Editing a nanobody against Peptidase M15A

Target, Peptidase M15A (C-terminal): MTPHFSLAELTTTDHREFDNTPPPEVLPNLMRMALLMEQVRSLLGQPIFVTSGYRSKQVNDAVGSKDTSQHRLGCAVDFKCARLTPDQIVKRIKASDFAFDQLIREFDSWTHISVPSSQGVAPRRQTLIIDRAGARPFV

Starting nanobody: QVQLQESGGGLVQAGGSLRLSCAASGSDFSGAGMGWYRQAPGKQREFVAISYRTYTEEAGSVKGRFTISRDNAKNTVYLQMNSLEPEDTAVYYCNVTTILNDYWGQGTQVTVSA

This is the structural model for those sequences.
Amino acid sequence: MTPHFSLAELTTTDHREFDNTPPPEVLPNLMRMALLMEQVRSLLGQPIFVTSGYRSKQVNDAVGSKDTSQHRLGCAVDFKCARLTPDQIVKRIKASDFAFDQLIREFDSWTHISVPSSQGVAPRRQTLIIDRAGARPFV
Amino acid sequence: QVQLQESGGGLVQAGGSLRLSCAASGSDFSGAGMGWYRQAPGKQREFVAISYRTYTEEAGSVKGRFTISRDNAKNTVYLQMNSLEPEDTAVYYCNVTTILNDYWGQGTQVTVSA
């Protein structure tokens, strides 16, 4: 897709029993995510480990996520960095002008970043924390 | 407003060559991905090639035969198609992708006769 983000990376899953091949209409969305992730990688100055990208319906159901998840359309990426916590990652990206839709610290374990699933929709730049207590703003 | 103008398609015999062009207007595309997809009758649209800054990638099925290139001064992406085979017969679509939007050309027919 881009120098640092392959199609294989953006379709990675722990649920290899299911086909996670993106349909053709998802490929442009994965390119949009790859472009955003190149900006993120440049900002953070280190390798990014993608843990989830596009999710087929079966993969998405297996992880317990809703059908409305932005991962379903290839519009979201979950990732980690070896030398930064999710809190540090969210703080740095929040301080940027990057055109993300959602930016989430999840269970203090990974970072979720997305772009809008629909064309022509302005990115929200919404920052959240999600954990066992539910969802709340990242301040 | 973004507009894409494709050219260079047509009919060619197997083993021949064609060069597709896609000129984009209406924005600065220096940070965009510009590339090509194709759709054969009765098949799904598939990725062919992408150019992003100095990075290029061609699909495995066309690697070594097709080469993508880009002229940022003209906002134009090219697909050089060599050693064409009948299975390359498809409508070829230009695509321009930014973080927030993707844009599609109308498509140009490529037909490779045996």

The site centers on a helical stretch of the target from Pro24 to Gln39, with exposed hydrophobic side chains such as Leu27, Met31 and Leu35. Beside it lie the target's first three residues, Ala99, and the loop from Val115 to Pro123. The binder meets the helix with CDR3 and framework residues, and the N-terminus with CDR2. Numbering is sequential along each chain, not by an antibody scheme. All structures and outcomes here are computational predictions, untested by experiment.

Trial 1. In this model, Gly33Trp appears to leave the binder far worse at binding. This CDR1 glycine only grazes the target's Leu35, and with tryptophan no reliable complex is predicted. There is probably no room for so large a ring.

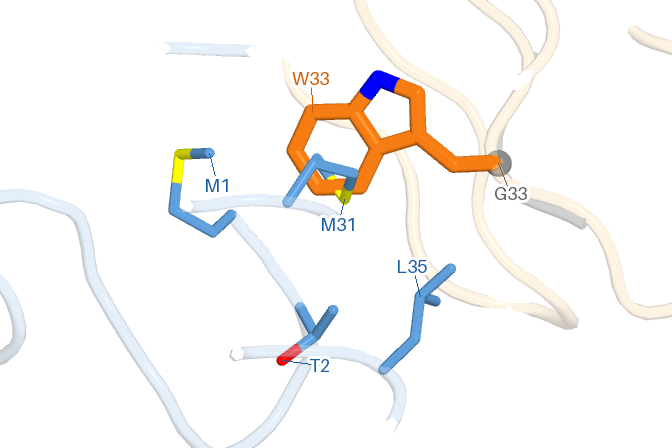
Gly33Trp laid onto the earlier pose near target Met31 and Leu35, with the old side chain gray, the new one orange and target residues blue. Here and below, any dashes link polar atoms that lie close in one sampled model; the description keeps to bonds found in a majority of the models.

Trial 2. Where Gly31Tyr is made, predicted affinity climbs, and this becomes the best design so far. The CDR1 glycine brushes the target's Leu35, while the tyrosine makes no lasting contact. Elsewhere, binder Asn101 gains a hydrogen bond to the target's Gly120 backbone, and binder Leu100 loses its backbone bond to target Arg32. These shifts do not clearly explain the gain.

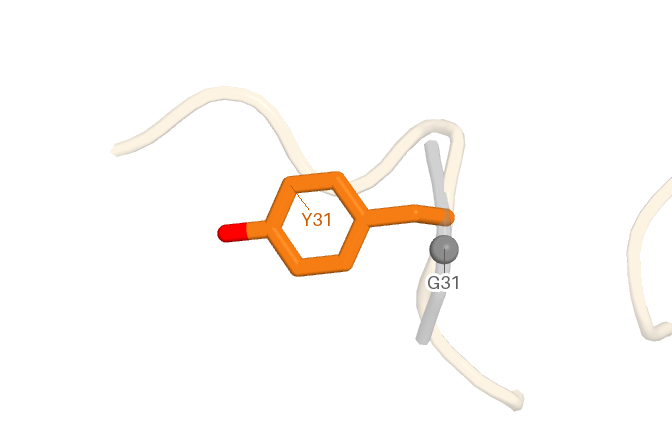
Gly31Tyr, with no target residue near enough to draw.

Trial 3. The Ile99Val + Leu100Gln variant should bind far less tightly than the best design so far. In CDR3, Ile99 rests on the target's Leu35 and Leu36, and Leu100 on its Ala99, Pro116 and Pro123. The variant finds no dependable pose. Polar glutamine plausibly suits that nonpolar patch poorly, though the edits are not separated here.

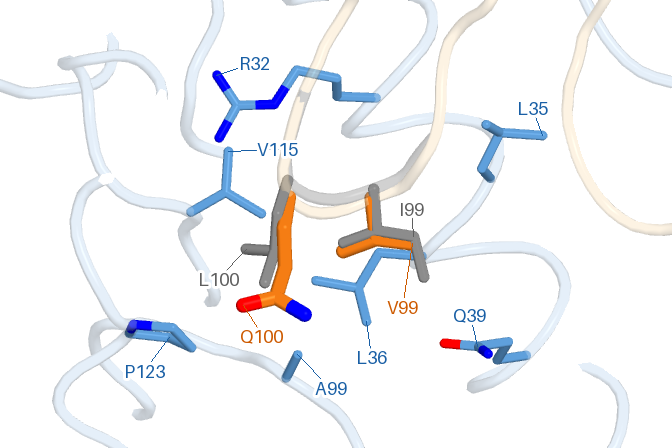
Ile99Val + Leu100Gln beside target Leu35, Leu36, Ala99 and Pro123.

Trial 4. According to the prediction, Glu58Tyr + Asn101Tyr makes the binder worse at holding the target. CDR2 position 58 has no steady contact either way. In CDR3, Asn101's hydrogen bond to the target's Gly120 backbone gives way to simple packing, which may account for the loss.

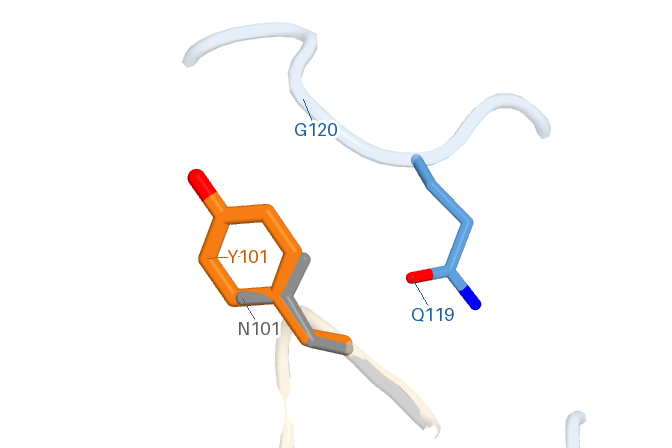
Asn101Tyr beside target Gln119 and Gly120.

Trial 5. For Thr97Pro, the computed call is strongly unfavorable. This CDR3 threonine lies against the target's Met31 and Arg32, and proline leaves no credible pose. Proline restricts the backbone and lacks an amide hydrogen, so it may distort the loop's base.

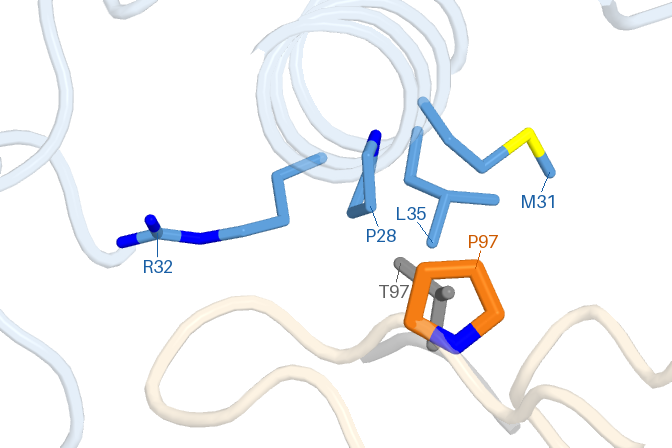
Thr97Pro laid onto the earlier pose near target Met31 and Arg32.

Trial 6. Tyr52Phe is likely a large improvement, and it is carried forward. The CDR2 ring keeps the target's Pro3 and Leu35 and adds Thr2. Binder Tyr31 now engages too, packing on target Leu35 and hydrogen bonding to the backbones of Leu35 and Gln39. Removing the hydroxyl probably lets the ring settle into a mostly nonpolar spot, bringing CDR1 closer.

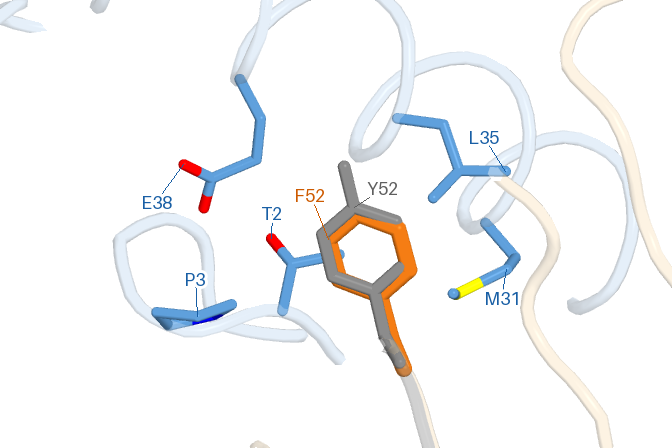
Tyr52Phe among target Thr2, Pro3, Met31 and Leu35.

Trial 7. In this model, Thr97Val appears to leave binding no better or worse, and the edit is not kept. Both side chains touch the target's Met31 and Arg32. Valine has nearly threonine's shape, so the hydroxyl seems dispensable.

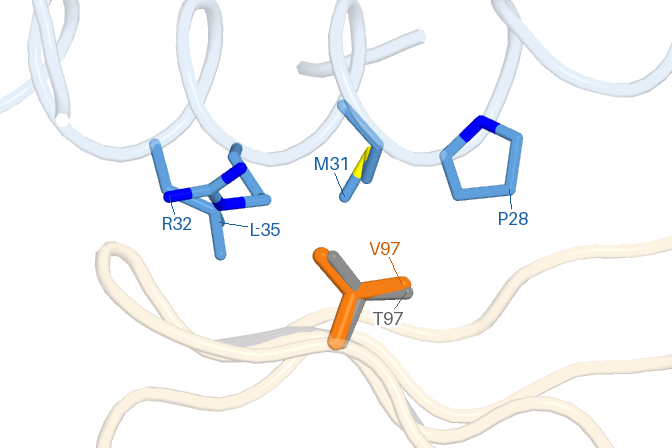
Thr97Val beside target Met31 and Arg32.

Trial 8. Where Tyr55Arg + Thr97Asp is made, predicted affinity falls sharply. CDR2's Tyr55 covers the target's Met1, Thr2 and Pro3, and binder Thr97 sits on target Met31 and Arg32. The variant has no trustworthy pose. Both edits put charge into packed positions, so either could be responsible.

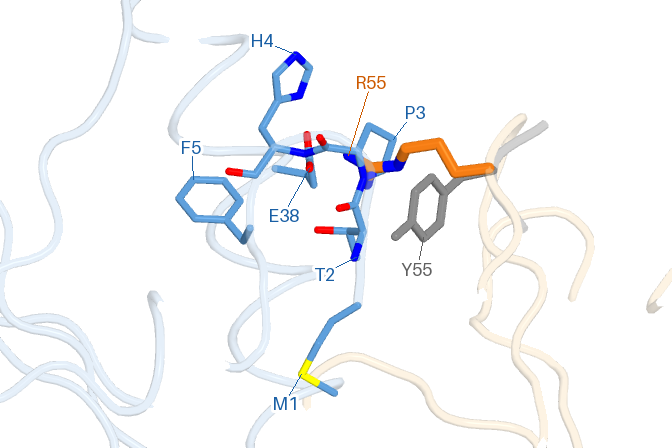
Tyr55Arg laid onto the earlier pose near target Met1, Thr2 and Pro3.

Trial 9. The Tyr31Lys + Ile50Val variant should bind much less tightly. Binder Tyr31 packs and hydrogen bonds at the target's Leu35 and Gln39, whereas lysine only skims Leu35. In CDR2, shortening Ile50 reduces its packing on target Met31 to a light touch. Both losses may contribute.

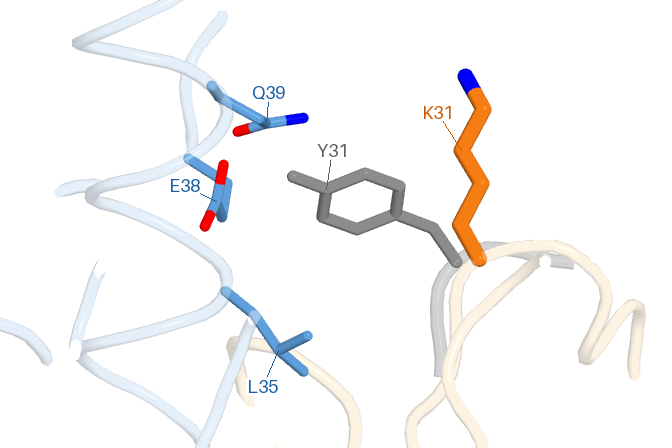
Tyr31Lys beside target Leu35, Glu38 and Gln39.

Trial 10. According to the prediction, Leu100Met makes the binder far worse at holding the target. Methionine keeps the backbone hydrogen bond to the target's Arg32 and the contact with Pro123, but loses Ala99 and Pro116. Both side chains are hydrophobic, so leucine's branched shape seems to matter.

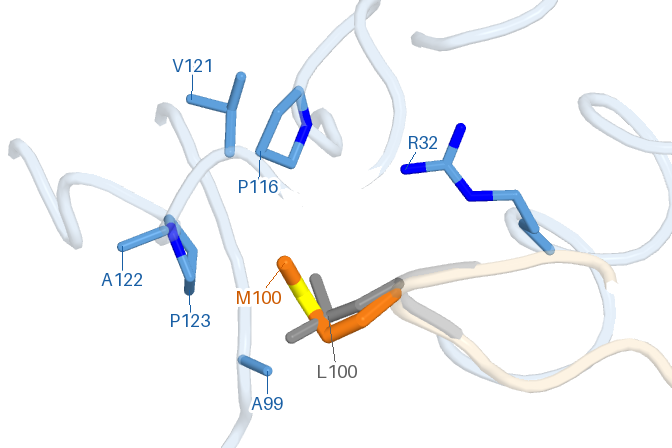
Leu100Met among target Ala99, Pro116 and Pro123.

Trial 11. For Ile99Val alone, the computed call is unfavorable. Valine retains the backbone hydrogen bond to the target's Arg32 and the packing on Leu35 and Leu36, but framework Tyr37 loses target Leu27. The shorter side chain may shift how the binder sits.

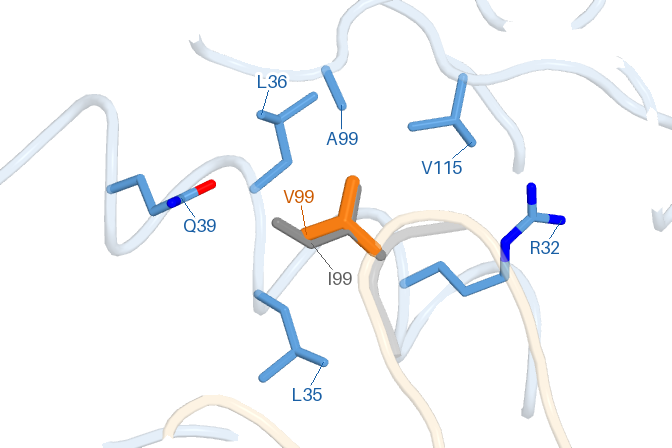
Ile99Val beside target Arg32, Leu35 and Leu36.

Trial 12. Thr97Val + Asp102Trp is likely an improvement, and both edits enter the best design so far. Binder Val97 adds the target's Pro28 to Met31 and Arg32. At CDR3 position 102, tryptophan gives up aspartate's Pro28 contact and side-chain bond to target Gln119, keeps the backbone bond, and lies against Arg32, Ser118 and Gln119. Since Thr97Val alone is neutral, the gain seems to need the change at 102, by itself or in combination.

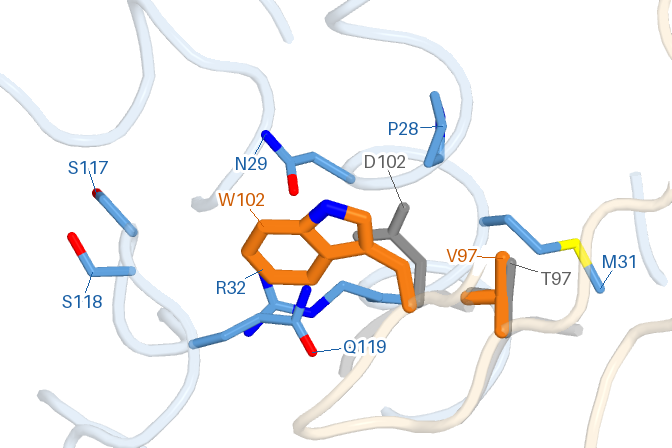
Thr97Val + Asp102Trp among target Pro28, Arg32, Ser118 and Gln119.

Trial 13. In this model, Ile99Thr + Leu100Tyr appears to leave the binder far worse at binding. Threonine keeps isoleucine's contacts but brings a hydroxyl to the target's Leu35 and Leu36. Tyrosine reaches target Ala99 and Pro123 but, like methionine, misses Pro116. Added polarity, a poor fit or both could be the cause.

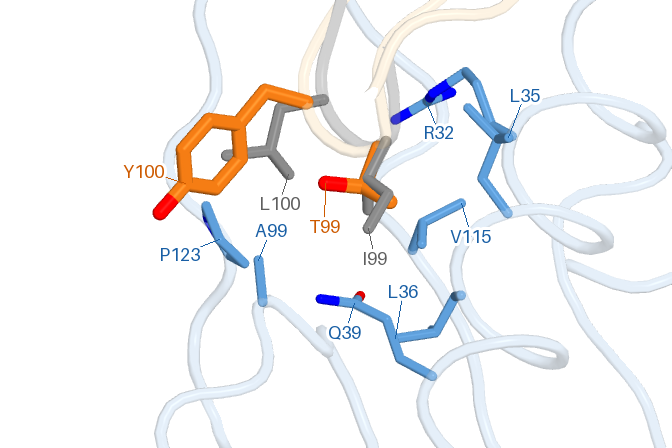
Ile99Thr + Leu100Tyr beside target Leu35, Leu36, Ala99 and Pro123.

Trial 14. Where Tyr31His + Asn95Thr is made, predicted affinity drops steeply. Histidine loses tyrosine's hydrogen bond and packing, only brushing the target's Leu35, and CDR3 position 95 loses its faint contact with target Pro28. Binder Tyr55 and Val97 also let go of target Met1 and Pro28, respectively. Histidine may be too short, though its share is not isolated.

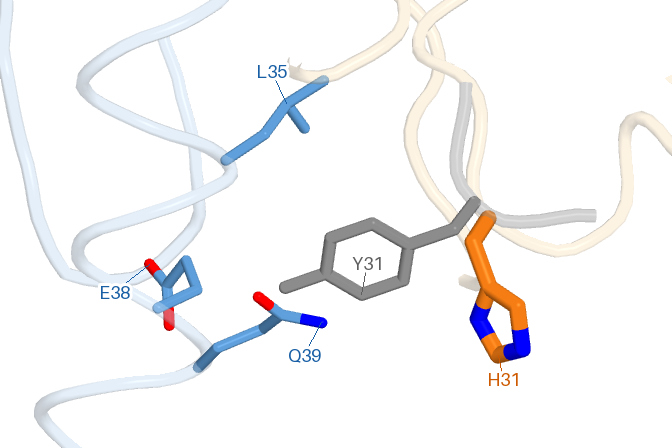
Tyr31His beside target Leu35 and Gln39.

Trial 15. The Phe52Tyr + Ile99Ala variant should bind far less tightly, and no convincing pose emerges. One edit restores the hydroxyl among the target's Thr2, Pro3, Met31 and Leu35, reversing an earlier gain. The other removes most of the side chain covering target Leu35 and Leu36. Both plausibly hurt.

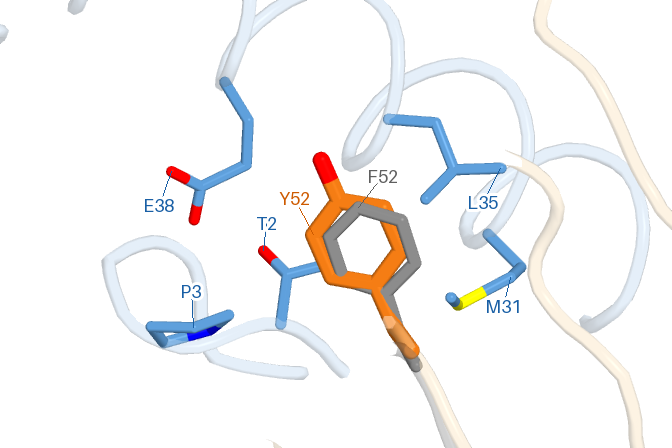
Phe52Tyr laid among target Thr2, Pro3, Met31 and Leu35.

Trial 16. According to the prediction, Phe52Lys makes the binder much worse at holding the target. Lysine keeps only the target's Leu35, losing Thr2, Pro3 and Met31, and binder Tyr31 loses its hold on Leu35 and Gln39. This again suggests that a nonpolar ring at 52 supports CDR1.

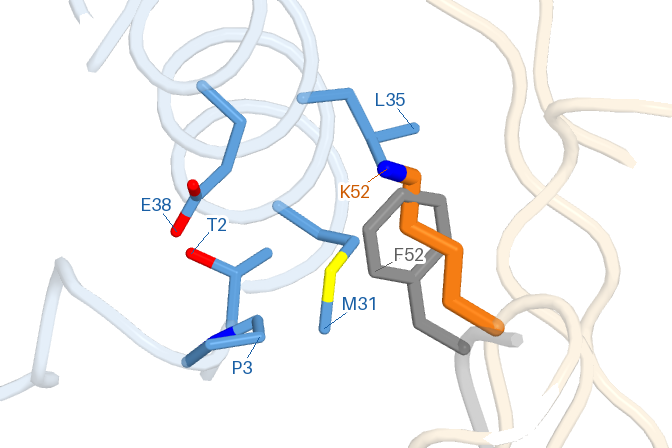
Phe52Lys among target Thr2, Pro3, Leu35 and Glu38.

Trial 17. For Ile99Val, now alongside Val97 and Trp102, the computed call is neutral, and isoleucine stays. Contacts with the target's Arg32, Leu35 and Leu36 persist, and this time nothing is lost elsewhere. The cost of this edit seems to depend on the surrounding design.

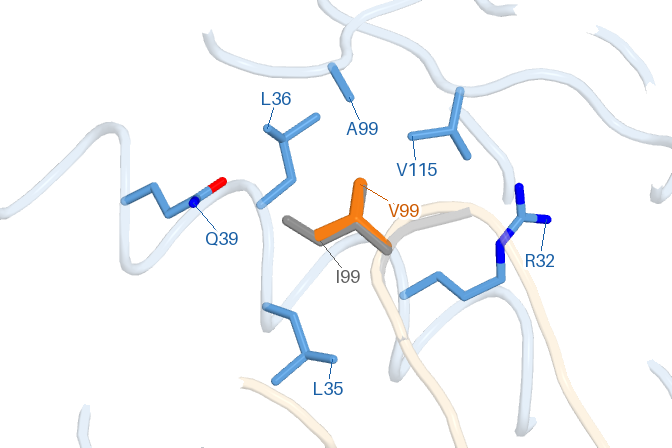
Ile99Val near target Arg32, Leu35 and Leu36.

Trial 18. Trp102Ala is likely a wash, and tryptophan stays. Alanine loses the packing on the target's Arg32, Ser118 and Gln119 but keeps the backbone hydrogen bond to Gln119, while binder Leu100 regains its backbone bond to Arg32. The ring thus seems dispensable, and the gain in trial 12 may owe more to removing aspartate alongside Thr97Val.

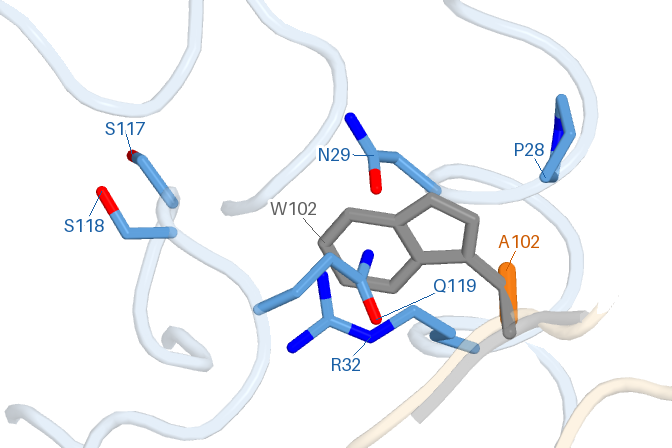
Trp102Ala beside target Arg32, Ser118 and Gln119.

The best design overall comes from trial 12 and carries Gly31Tyr + Tyr52Phe + Thr97Val + Asp102Trp. It is predicted to bind far better than the starting nanobody, with a confidently modelled interface.

Final sequence: QVQLQESGGGLVQAGGSLRLSCAASGSDFSYAGMGWYRQAPGKQREFVAISFRTYTEEAGSVKGRFTISRDNAKNTVYLQMNSLEPEDTAVYYCNVVTILNWYWGQGTQVTVSA

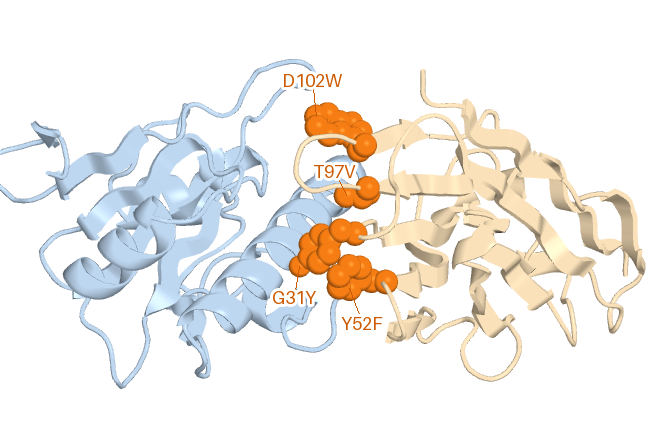
The whole final complex, with the target pale blue, the binder pale orange and side chains that differ from the start as orange spheres.

For this target, the predictions favor closely fitted nonpolar side chains around the helix. The binder does best with phenylalanine at 52, bridging the target's N-terminus and Leu35, and leucine at 100, against target Ala99, Pro116 and Pro123. Binder position 99 favors isoleucine over the target's Leu35 and Leu36, with valine tolerated in one setting, and position 97 takes valine or threonine against target Met31 and Arg32. Binder Tyr31 supplies packing and a hydrogen bond at target Leu35 when Phe52 is present. Position 102 accepts tryptophan or alanine, both keeping a backbone bond to target Gln119.

Binder Ile50, Tyr55, Glu57 and framework Tyr37, Gln44 and Trp104 complete the modelled interface, though none is tested alone. The predictions argue against tryptophan at binder position 33, proline at 97, a hydroxyl or lysine at 52, and even a mild replacement of Leu100. Less certainly, because the evidence comes from paired edits, they also disfavor charge at 55 or 97, polar side chains at 99, and lysine or histidine at 31.